The target is a DUF4258 domain-containing protein from Actinomycetes, possibly a single domain of it: MVMDSYLFVEKTYENLATSGIPPLAVTDVLYSTPTVRRHFGSSLQVAGQDRDGAWLAVALVEDDDDDTYTVTGARHLDDDEIDAITRIIEKEER

The starting binder is an antibody Fv, numbered sequentially along each chain, whose residues are marked HC (heavy) or LC (light) to distinguish them from the target's: VH: QVQLVQSGAEVKKPGSSVKVSCKASGYTFTNYNINWVRQAPGQGLEWMGRVNIFKDITDYAEKFKKRVTITADKSTSTAYMELSSLRSEDTAVYYCARTDSPGYALAYWGQGTLVTVSS VL: EIVLTQSPDFQSVTPKEKVTITCSANSAVSSMYWYQQKPDQSPKLWVHGTSNLASGVPSRFSGSGSGTDFTLTINSLEAEDAATYYCHHFYDGQRTFGGGTKVEIK

Predicted complex (target, then binder):
Amino acid sequence: MVMDSYLFVEKTYENLATSGIPPLAVTDVLYSTPTVRRHFGSSLQVAGQDRDGAWLAVALVEDDDDDTYTVTGARHLDDDEIDAITRIIEKEER
Amino acid sequence: QVQLVQSGAEVKKPGSSVKVSCKASGYTFTNYNINWVRQAPGQGLEWMGRVNIFKDITDYAEKFKKRVTITADKSTSTAYMELSSLRSEDTAVYYCARTDSPGYALAYWGQGTLVTVSS
Amino acid sequence: EIVLTQSPDFQSVTPKEKVTITCSANSAVSSMYWYQQKPDQSPKLWVHGTSNLASGVPSRFSGSGSGTDFTLTINSLEAEDAATYYCHHFYDGQRTFGGGTKVEIK
């Protein structure tokens, strides 16, 4: 079991405010299940629901330390993206 | 063309229960929350609760949580709200509403169901 | 628990005049949502995310505010704007509405 650490810096809060996404919604997605997680290099993207049922994609960058990620921002998914994400989750649960 | 169609008006006696249905179409039913909101005659909007169909999680307003049950049937794309131990002050129009894509706004509303509680 | 207090409860306004509706939260909130409801109709989403007009909402409407104080403004009242307006917020899996502001044409 690997425990990721998520770092929120000043730029994180600025980017979230621009996107209209509360920081708590990001925390909900990062610590909840089910999610879809995708790595490419040092980048990580996590898609899931917050506690209010909003579908978000969270963007993170891995720090030099393993299992530490800085949150760079988040955005809402559109209907097509939500359908794609939920299809992935449902397939993996089967 | 998201559409929410509710069951018809009901007349109930005090102490009984009512179950209002909300049939959804035009979208993937499990992807969005269904909320229930009521409005007594001449009064404001009052949120009762919601179901997150994808996660099978419910949340209720404190005022209603002992008497309300909100469910969803994925096979028929239908949400239900059941209110028990009815009183005359439960006379109201009951609405179902679906969230928008971000999940914050109540963007799509059913036509409403009048429930009249009288002796 | 978030409580939303709308003011005024009612206003009767001469056509073409400005209407201002306020919504005050008992603690700071990130955004505010507004709904329009006409008699015997379902509510309609009117403003989302404090200042974004829903599809089909005339540009004479605007939303603004931050923290605890939010407003919905109609800069030149038209007859079709006579309705009740509700502010709305969500938090922690919960939702709440203000008490409503009824706007009539004088």

All structures and effects described here are computed predictions, not experimental measurements.

## Candidate 1: HC F54R

HC F54, in CDR-H2, packs against target W55, T86, I89 and E90. The predicted affinity class for HC F54R is severely compromised. The complex cannot be modelled with confidence, but a charged arginine is probably a poor substitute for a ring on this largely nonpolar patch.

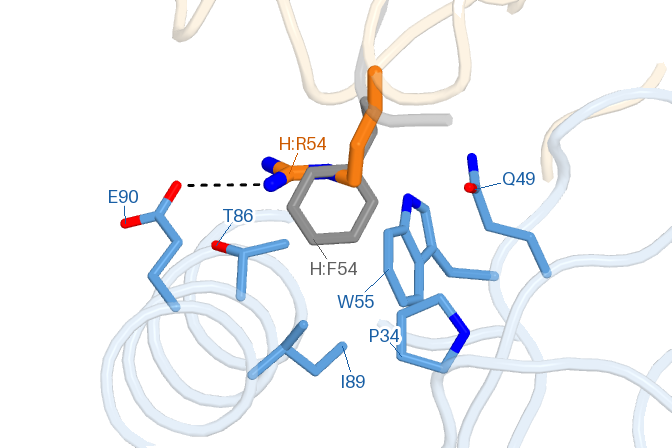
HC F54R beside W55, T86, I89 and E90, with the old side chain gray, the new one orange and target residues blue. Only one of the repeated predictions is pictured each time, with dashes for its possible hydrogen bonds; the discussion ignores those that don't recur across predictions.

## Candidate 2: HC F54Y and LC D92Y

HC F54Y adds a hydroxyl to the same ring, while LC D92Y replaces a CDR-L3 salt bridge to R51. The pair leaves the binder's predicted hold on the target far looser than the parent's. No reliable structure emerges, and neither mutation can be blamed individually.

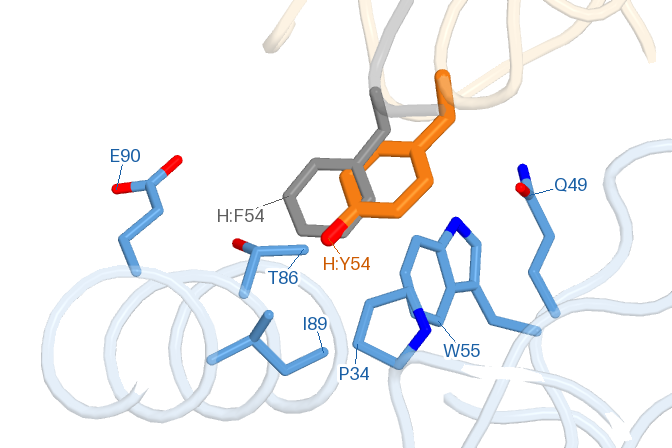
HC F54Y near W55, T86 and I89.

## Candidate 3: LC F90Y

LC F90, in CDR-L3, rests against the target loop residue D52. Where LC F90Y is made, modelled affinity is preserved. Tyrosine keeps the packing and hydrogen-bonds to the D52 backbone, a bond that may only repay the cost of taking its hydroxyl out of water.

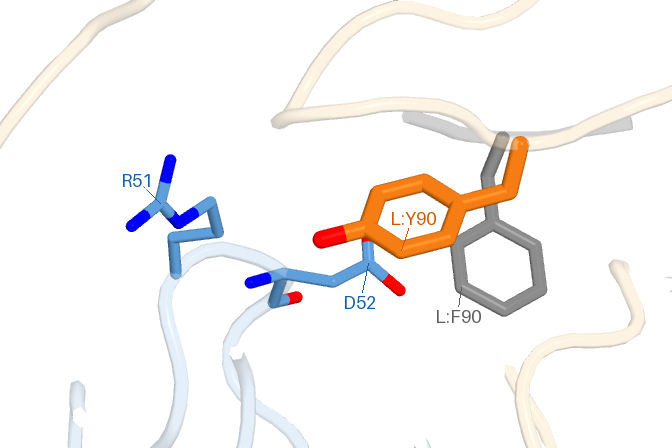
LC F90Y near R51 and D52.

## Candidate 4: HC T30L

HC T30, in CDR-H1, only grazes E90. The computed affinity class for HC T30L is essentially unaltered. Leucine packs against E90, but a charged residue at the interface's edge probably offers little hydrophobic reward.

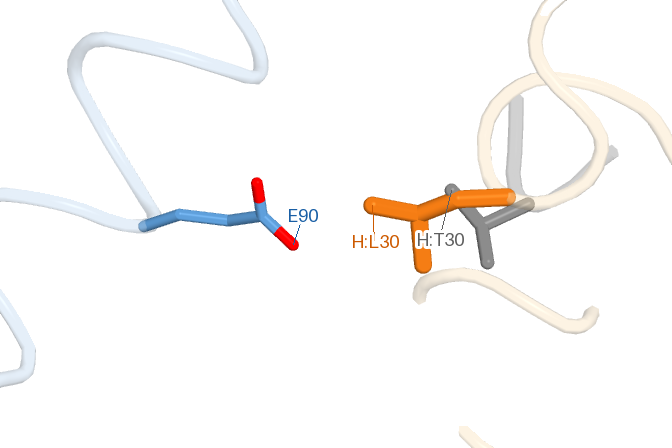
HC T30L near E90.

## Candidate 5: HC P102K and HC Y104K

In CDR-H3, HC P102 packs against H76, while HC Y104 hydrogen-bonds to D50 and H76 and lies against A54 and H76. The two lysines leave the predicted hold tighter, and this candidate becomes the parent.

HC K102 still contacts H76, and HC K104 forms a salt bridge with D52. HC S101 trades its hydrogen bond to D79 for a backbone pairing with W55, HC F54 and HC K55 gain contacts with Q49, and LC D92 and LC G93 lose their bonds to R51 and D52. Positive charge plausibly suits this acidic loop, though the credit cannot be divided here.

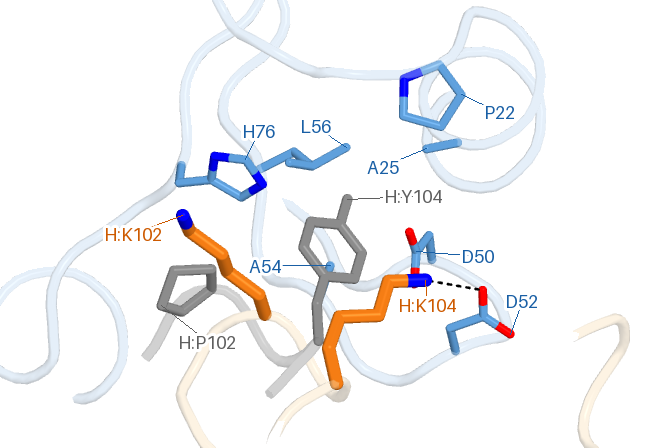
HC P102K and HC Y104K near D50, D52, A54 and H76.

## Candidate 6: HC N31L

HC N31, in CDR-H1, packs on the target helix at I82 and T86, hydrogen-bonds to D83 and T86, and bonds to W55 through its backbone. With HC N31L, predicted affinity falls steeply. Leucine keeps the packing and backbone bonding but cannot replace the amide's hydrogen bonds, and HC T28 also releases D83. Those polar contacts appear to matter more than added nonpolar surface.

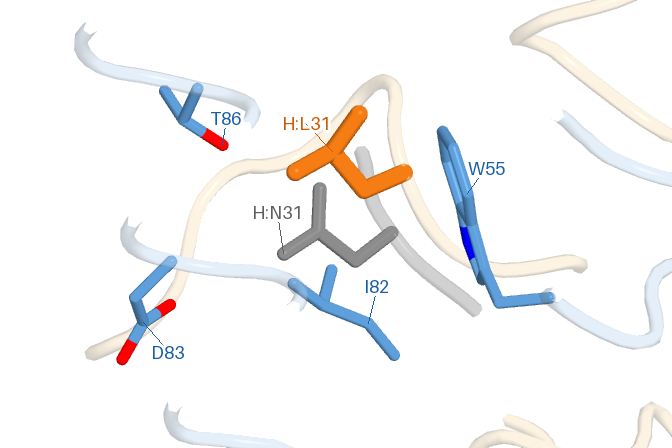
HC N31L among W55, I82, D83 and T86.

## Candidate 7: LC Y91G

LC Y91, in CDR-L3, makes no lasting contact with the target. The expected affinity class for LC Y91G is about the same as the parent's. Glycine makes no steady contact either, and the loss of the HC F54–Q49 and HC S101–W55 contacts carries no evident cost.

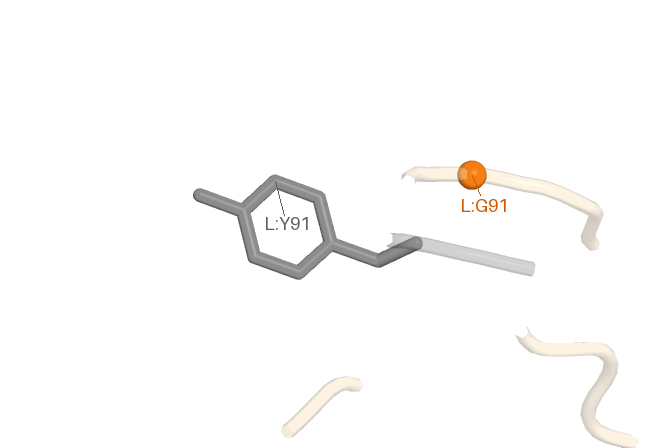
LC Y91G, with no target residue near enough to draw.

## Candidate 8: HC K102G

HC K102 lies against H76. HC K102G leaves the modelled hold much as it was. Glycine merely brushes G53 and A54, so this lysine seems dispensable. The gain in candidate 5 may instead come from HC Y104K or from removing the proline.

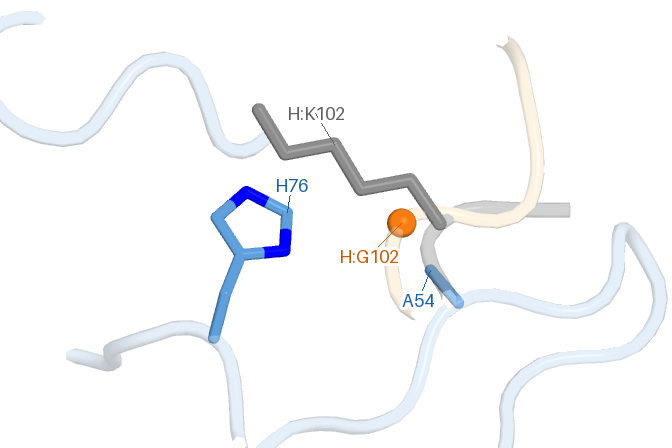
HC K102G near A54 and H76.

## Candidate 9: HC F54W and HC G103Q

HC F54 now contacts P34, Q49, W55, T86 and I89, while HC G103, in CDR-H3, skims D52, G53 and A54. Where both mutations are made, computed affinity holds steady. Tryptophan covers much the same patch, and glutamine packs on G53 and A54 and bonds to the G53 backbone. These additions may be offset by lost hydrogen bonds from HC K55 to Q49 and HC S101 to W55.

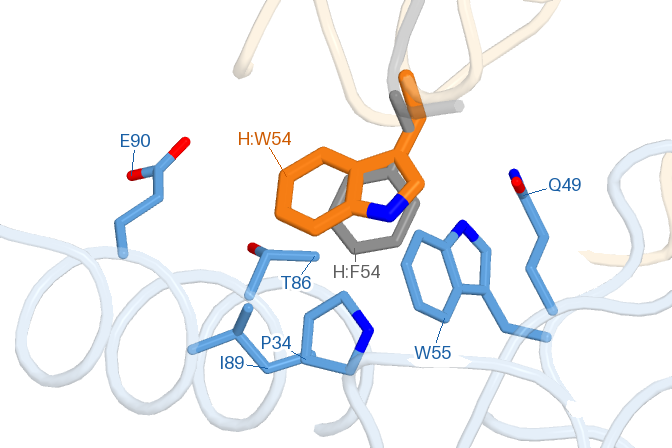
HC F54W near Q49, W55, T86, I89 and E90.

## Candidate 10: HC K102L

The parent retains HC K102 against H76. The predicted affinity class for HC K102L is compromised. Leucine also packs on H76, so the contacts do not explain the loss. Since lysine and glycine perform alike, a branched hydrophobic side chain may be awkward here.

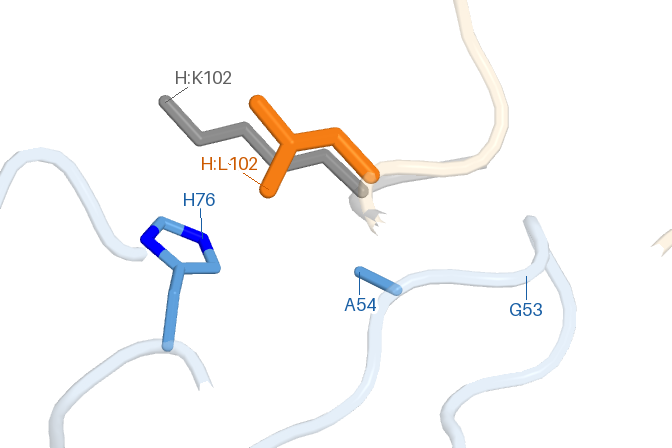
HC K102L near G53, A54 and H76.

## Candidate 11: HC N31D

The amide of HC N31 hydrogen-bonds to D83 and T86. HC N31D leaves the expected hold looser than the parent's. Aspartate retains the packing and backbone bonding, but replaces a hydrogen-bond donor with a negative charge beside D83, which probably repels it.

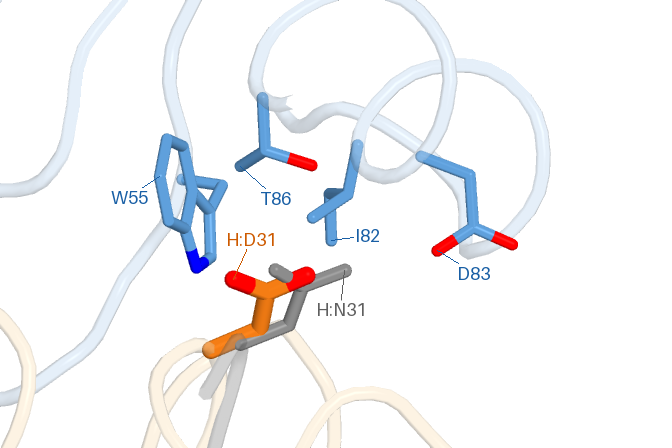
HC N31D among W55, I82, D83 and T86.

## Candidate 12: HC N33V

HC N33, in CDR-H1, hydrogen-bonds to the D52 backbone. Where HC N33V is made, predicted affinity climbs, and this candidate becomes the parent. Valine has only glancing contact with D52 and G53. However, HC R50 gains a salt bridge with D52, despite nearing the like-charged R51, and the HC N31 backbone bonds to Q49. The benefit is probably indirect, with valine letting its neighbours settle better.

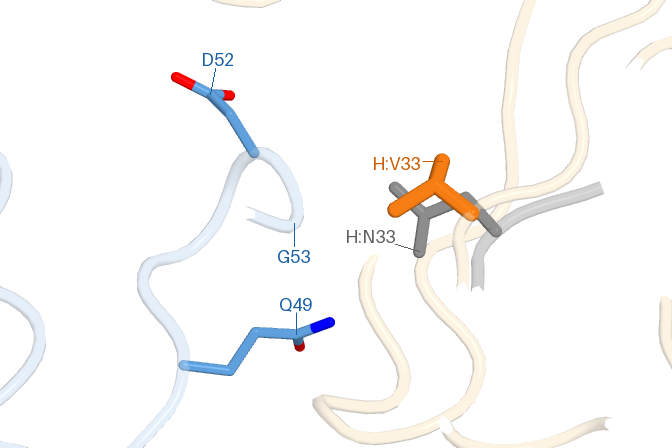
HC N33V near Q49, D52 and G53.

## Candidate 13: HC N31R

HC N31 now bonds to Q49 and W55 through its backbone and to D83 through its side chain, while packing on W55, I82 and T86. The modelled affinity class for HC N31R is severely compromised. Arginine forms a salt bridge with D83 and a hydrogen bond to T86, but the HC Y32–I82 packing and an HC D59–R51 salt bridge disappear. Together with leucine and aspartate, this suggests a site that needs a compact, neutral, polar residue.

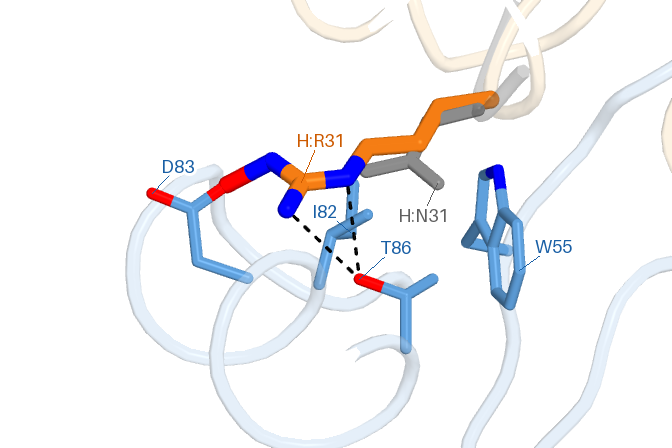
HC N31R among W55, I82, D83 and T86.

## Candidate 14: HC V33D and HC K55R

HC V33 sits lightly against D52 and G53. HC K55, in CDR-H2, packs on Q49 and hydrogen-bonds to its backbone and to S32. The two mutations leave the predicted hold far looser. HC R55 keeps the Q49 backbone bond and packs on D50, while HC D33 makes little contact. The HC R50–D52 salt bridge and a bond from HC N52 to the R51 backbone are lost. A carboxylate near D52 is a plausible cause, though this pair alone cannot establish it.

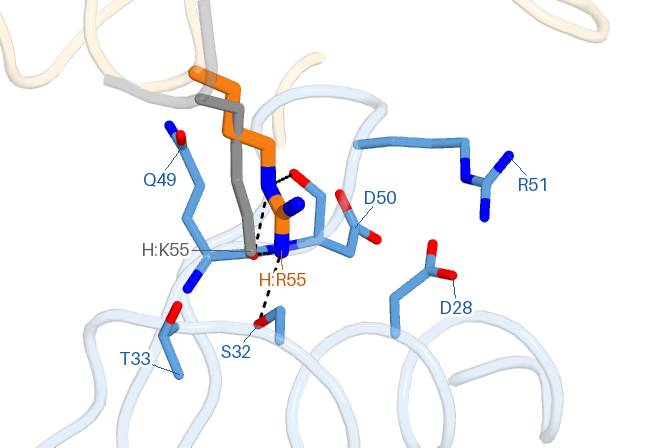
HC K55R near D28, S32, Q49, D50 and R51.

## Candidate 15: HC K55R

Here only HC K55, the partner of S32 and Q49, changes. With HC K55R alone, computed affinity rises, giving a new parent. Arginine keeps the Q49 backbone bond and forms a salt bridge with D28, probably because its long, forked side chain can span both. This points to HC V33D as the liability in candidate 14.

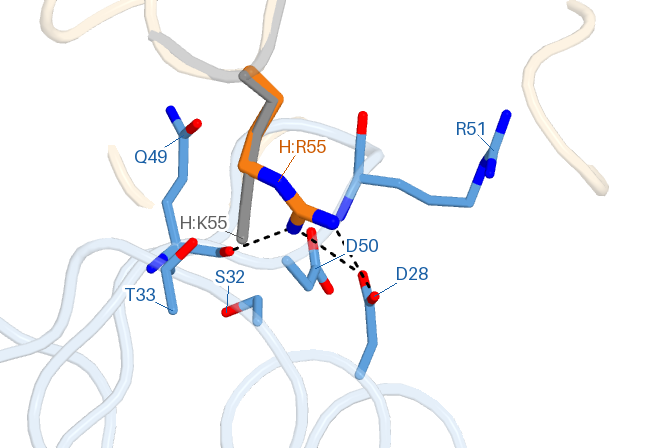
HC K55R near D28, S32 and Q49.

## Candidate 16: HC R55Y

HC R55 links the D28 carboxylate and the Q49 backbone. The predicted affinity class for HC R55Y is compromised. Tyrosine bonds to the backbones of D28 and Q49 and packs on S32, Q49, D50 and R51, but the salt bridge is gone, as are the HC T28–D83 bond and the HC N31 contacts with Q49 and I82. Broader packing apparently cannot replace the charge pairing.

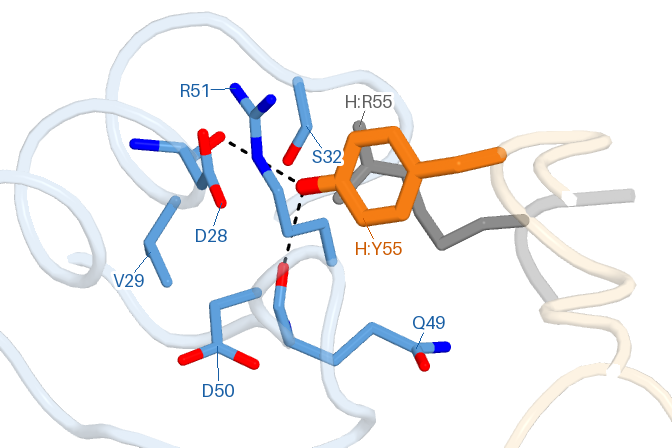
HC R55Y near D28, S32, Q49, D50 and R51.

## What the target favors

The best design is candidate 15, which carries HC N33V, HC K55R, HC P102K and HC Y104K and is predicted to bind far more strongly than the starting antibody: VH: QVQLVQSGAEVKKPGSSVKVSCKASGYTFTNYVINWVRQAPGQGLEWMGRVNIFRDITDYAEKFKKRVTITADKSTSTAYMELSSLRSEDTAVYYCARTDSKGKALAYWGQGTLVTVSS VL: EIVLTQSPDFQSVTPKEKVTITCSANSAVSSMYWYQQKPDQSPKLWVHGTSNLASGVPSRFSGSGSGTDFTLTINSLEAEDAATYYCHHFYDGQRTFGGGTKVEIK

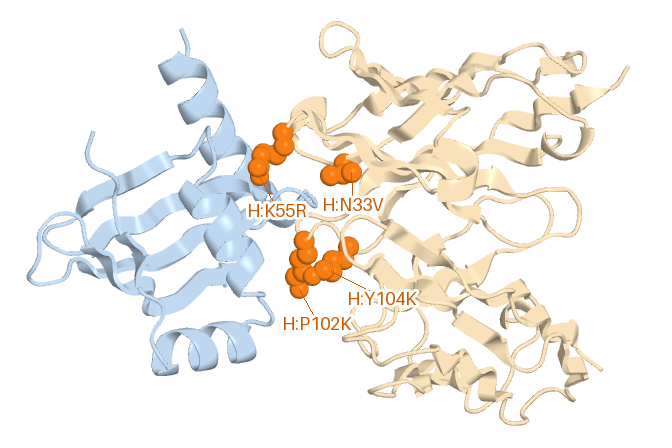
The final complex, with the target pale blue, the binder pale orange and the mutated side chains as orange spheres.

The predictions favor an interface carried mainly by the heavy chain. HC N31, flanked by HC T28 and HC Y32, engages the helix from D79 to T86, and its position prefers a small neutral amide. HC position 54 favors a nonpolar aromatic ring against W55 and I89. HC position 55 does best with arginine reaching D28, and valine at HC position 33 accompanies the pairing of HC R50 with D52. The CDR-H3 lysines help as a pair, although HC K102 is replaceable by glycine and the HC K104 salt bridge is not evident in the final model.

The predictions disfavor acidic residues beside D52 or D83, leucine or arginine at HC position 31, arginine at HC position 54, tyrosine at HC position 55 and leucine at HC position 102. Extra contacts at HC position 30 or LC position 90 bring no clear benefit, and even a new salt bridge can be a poor trade when it disturbs its neighbours.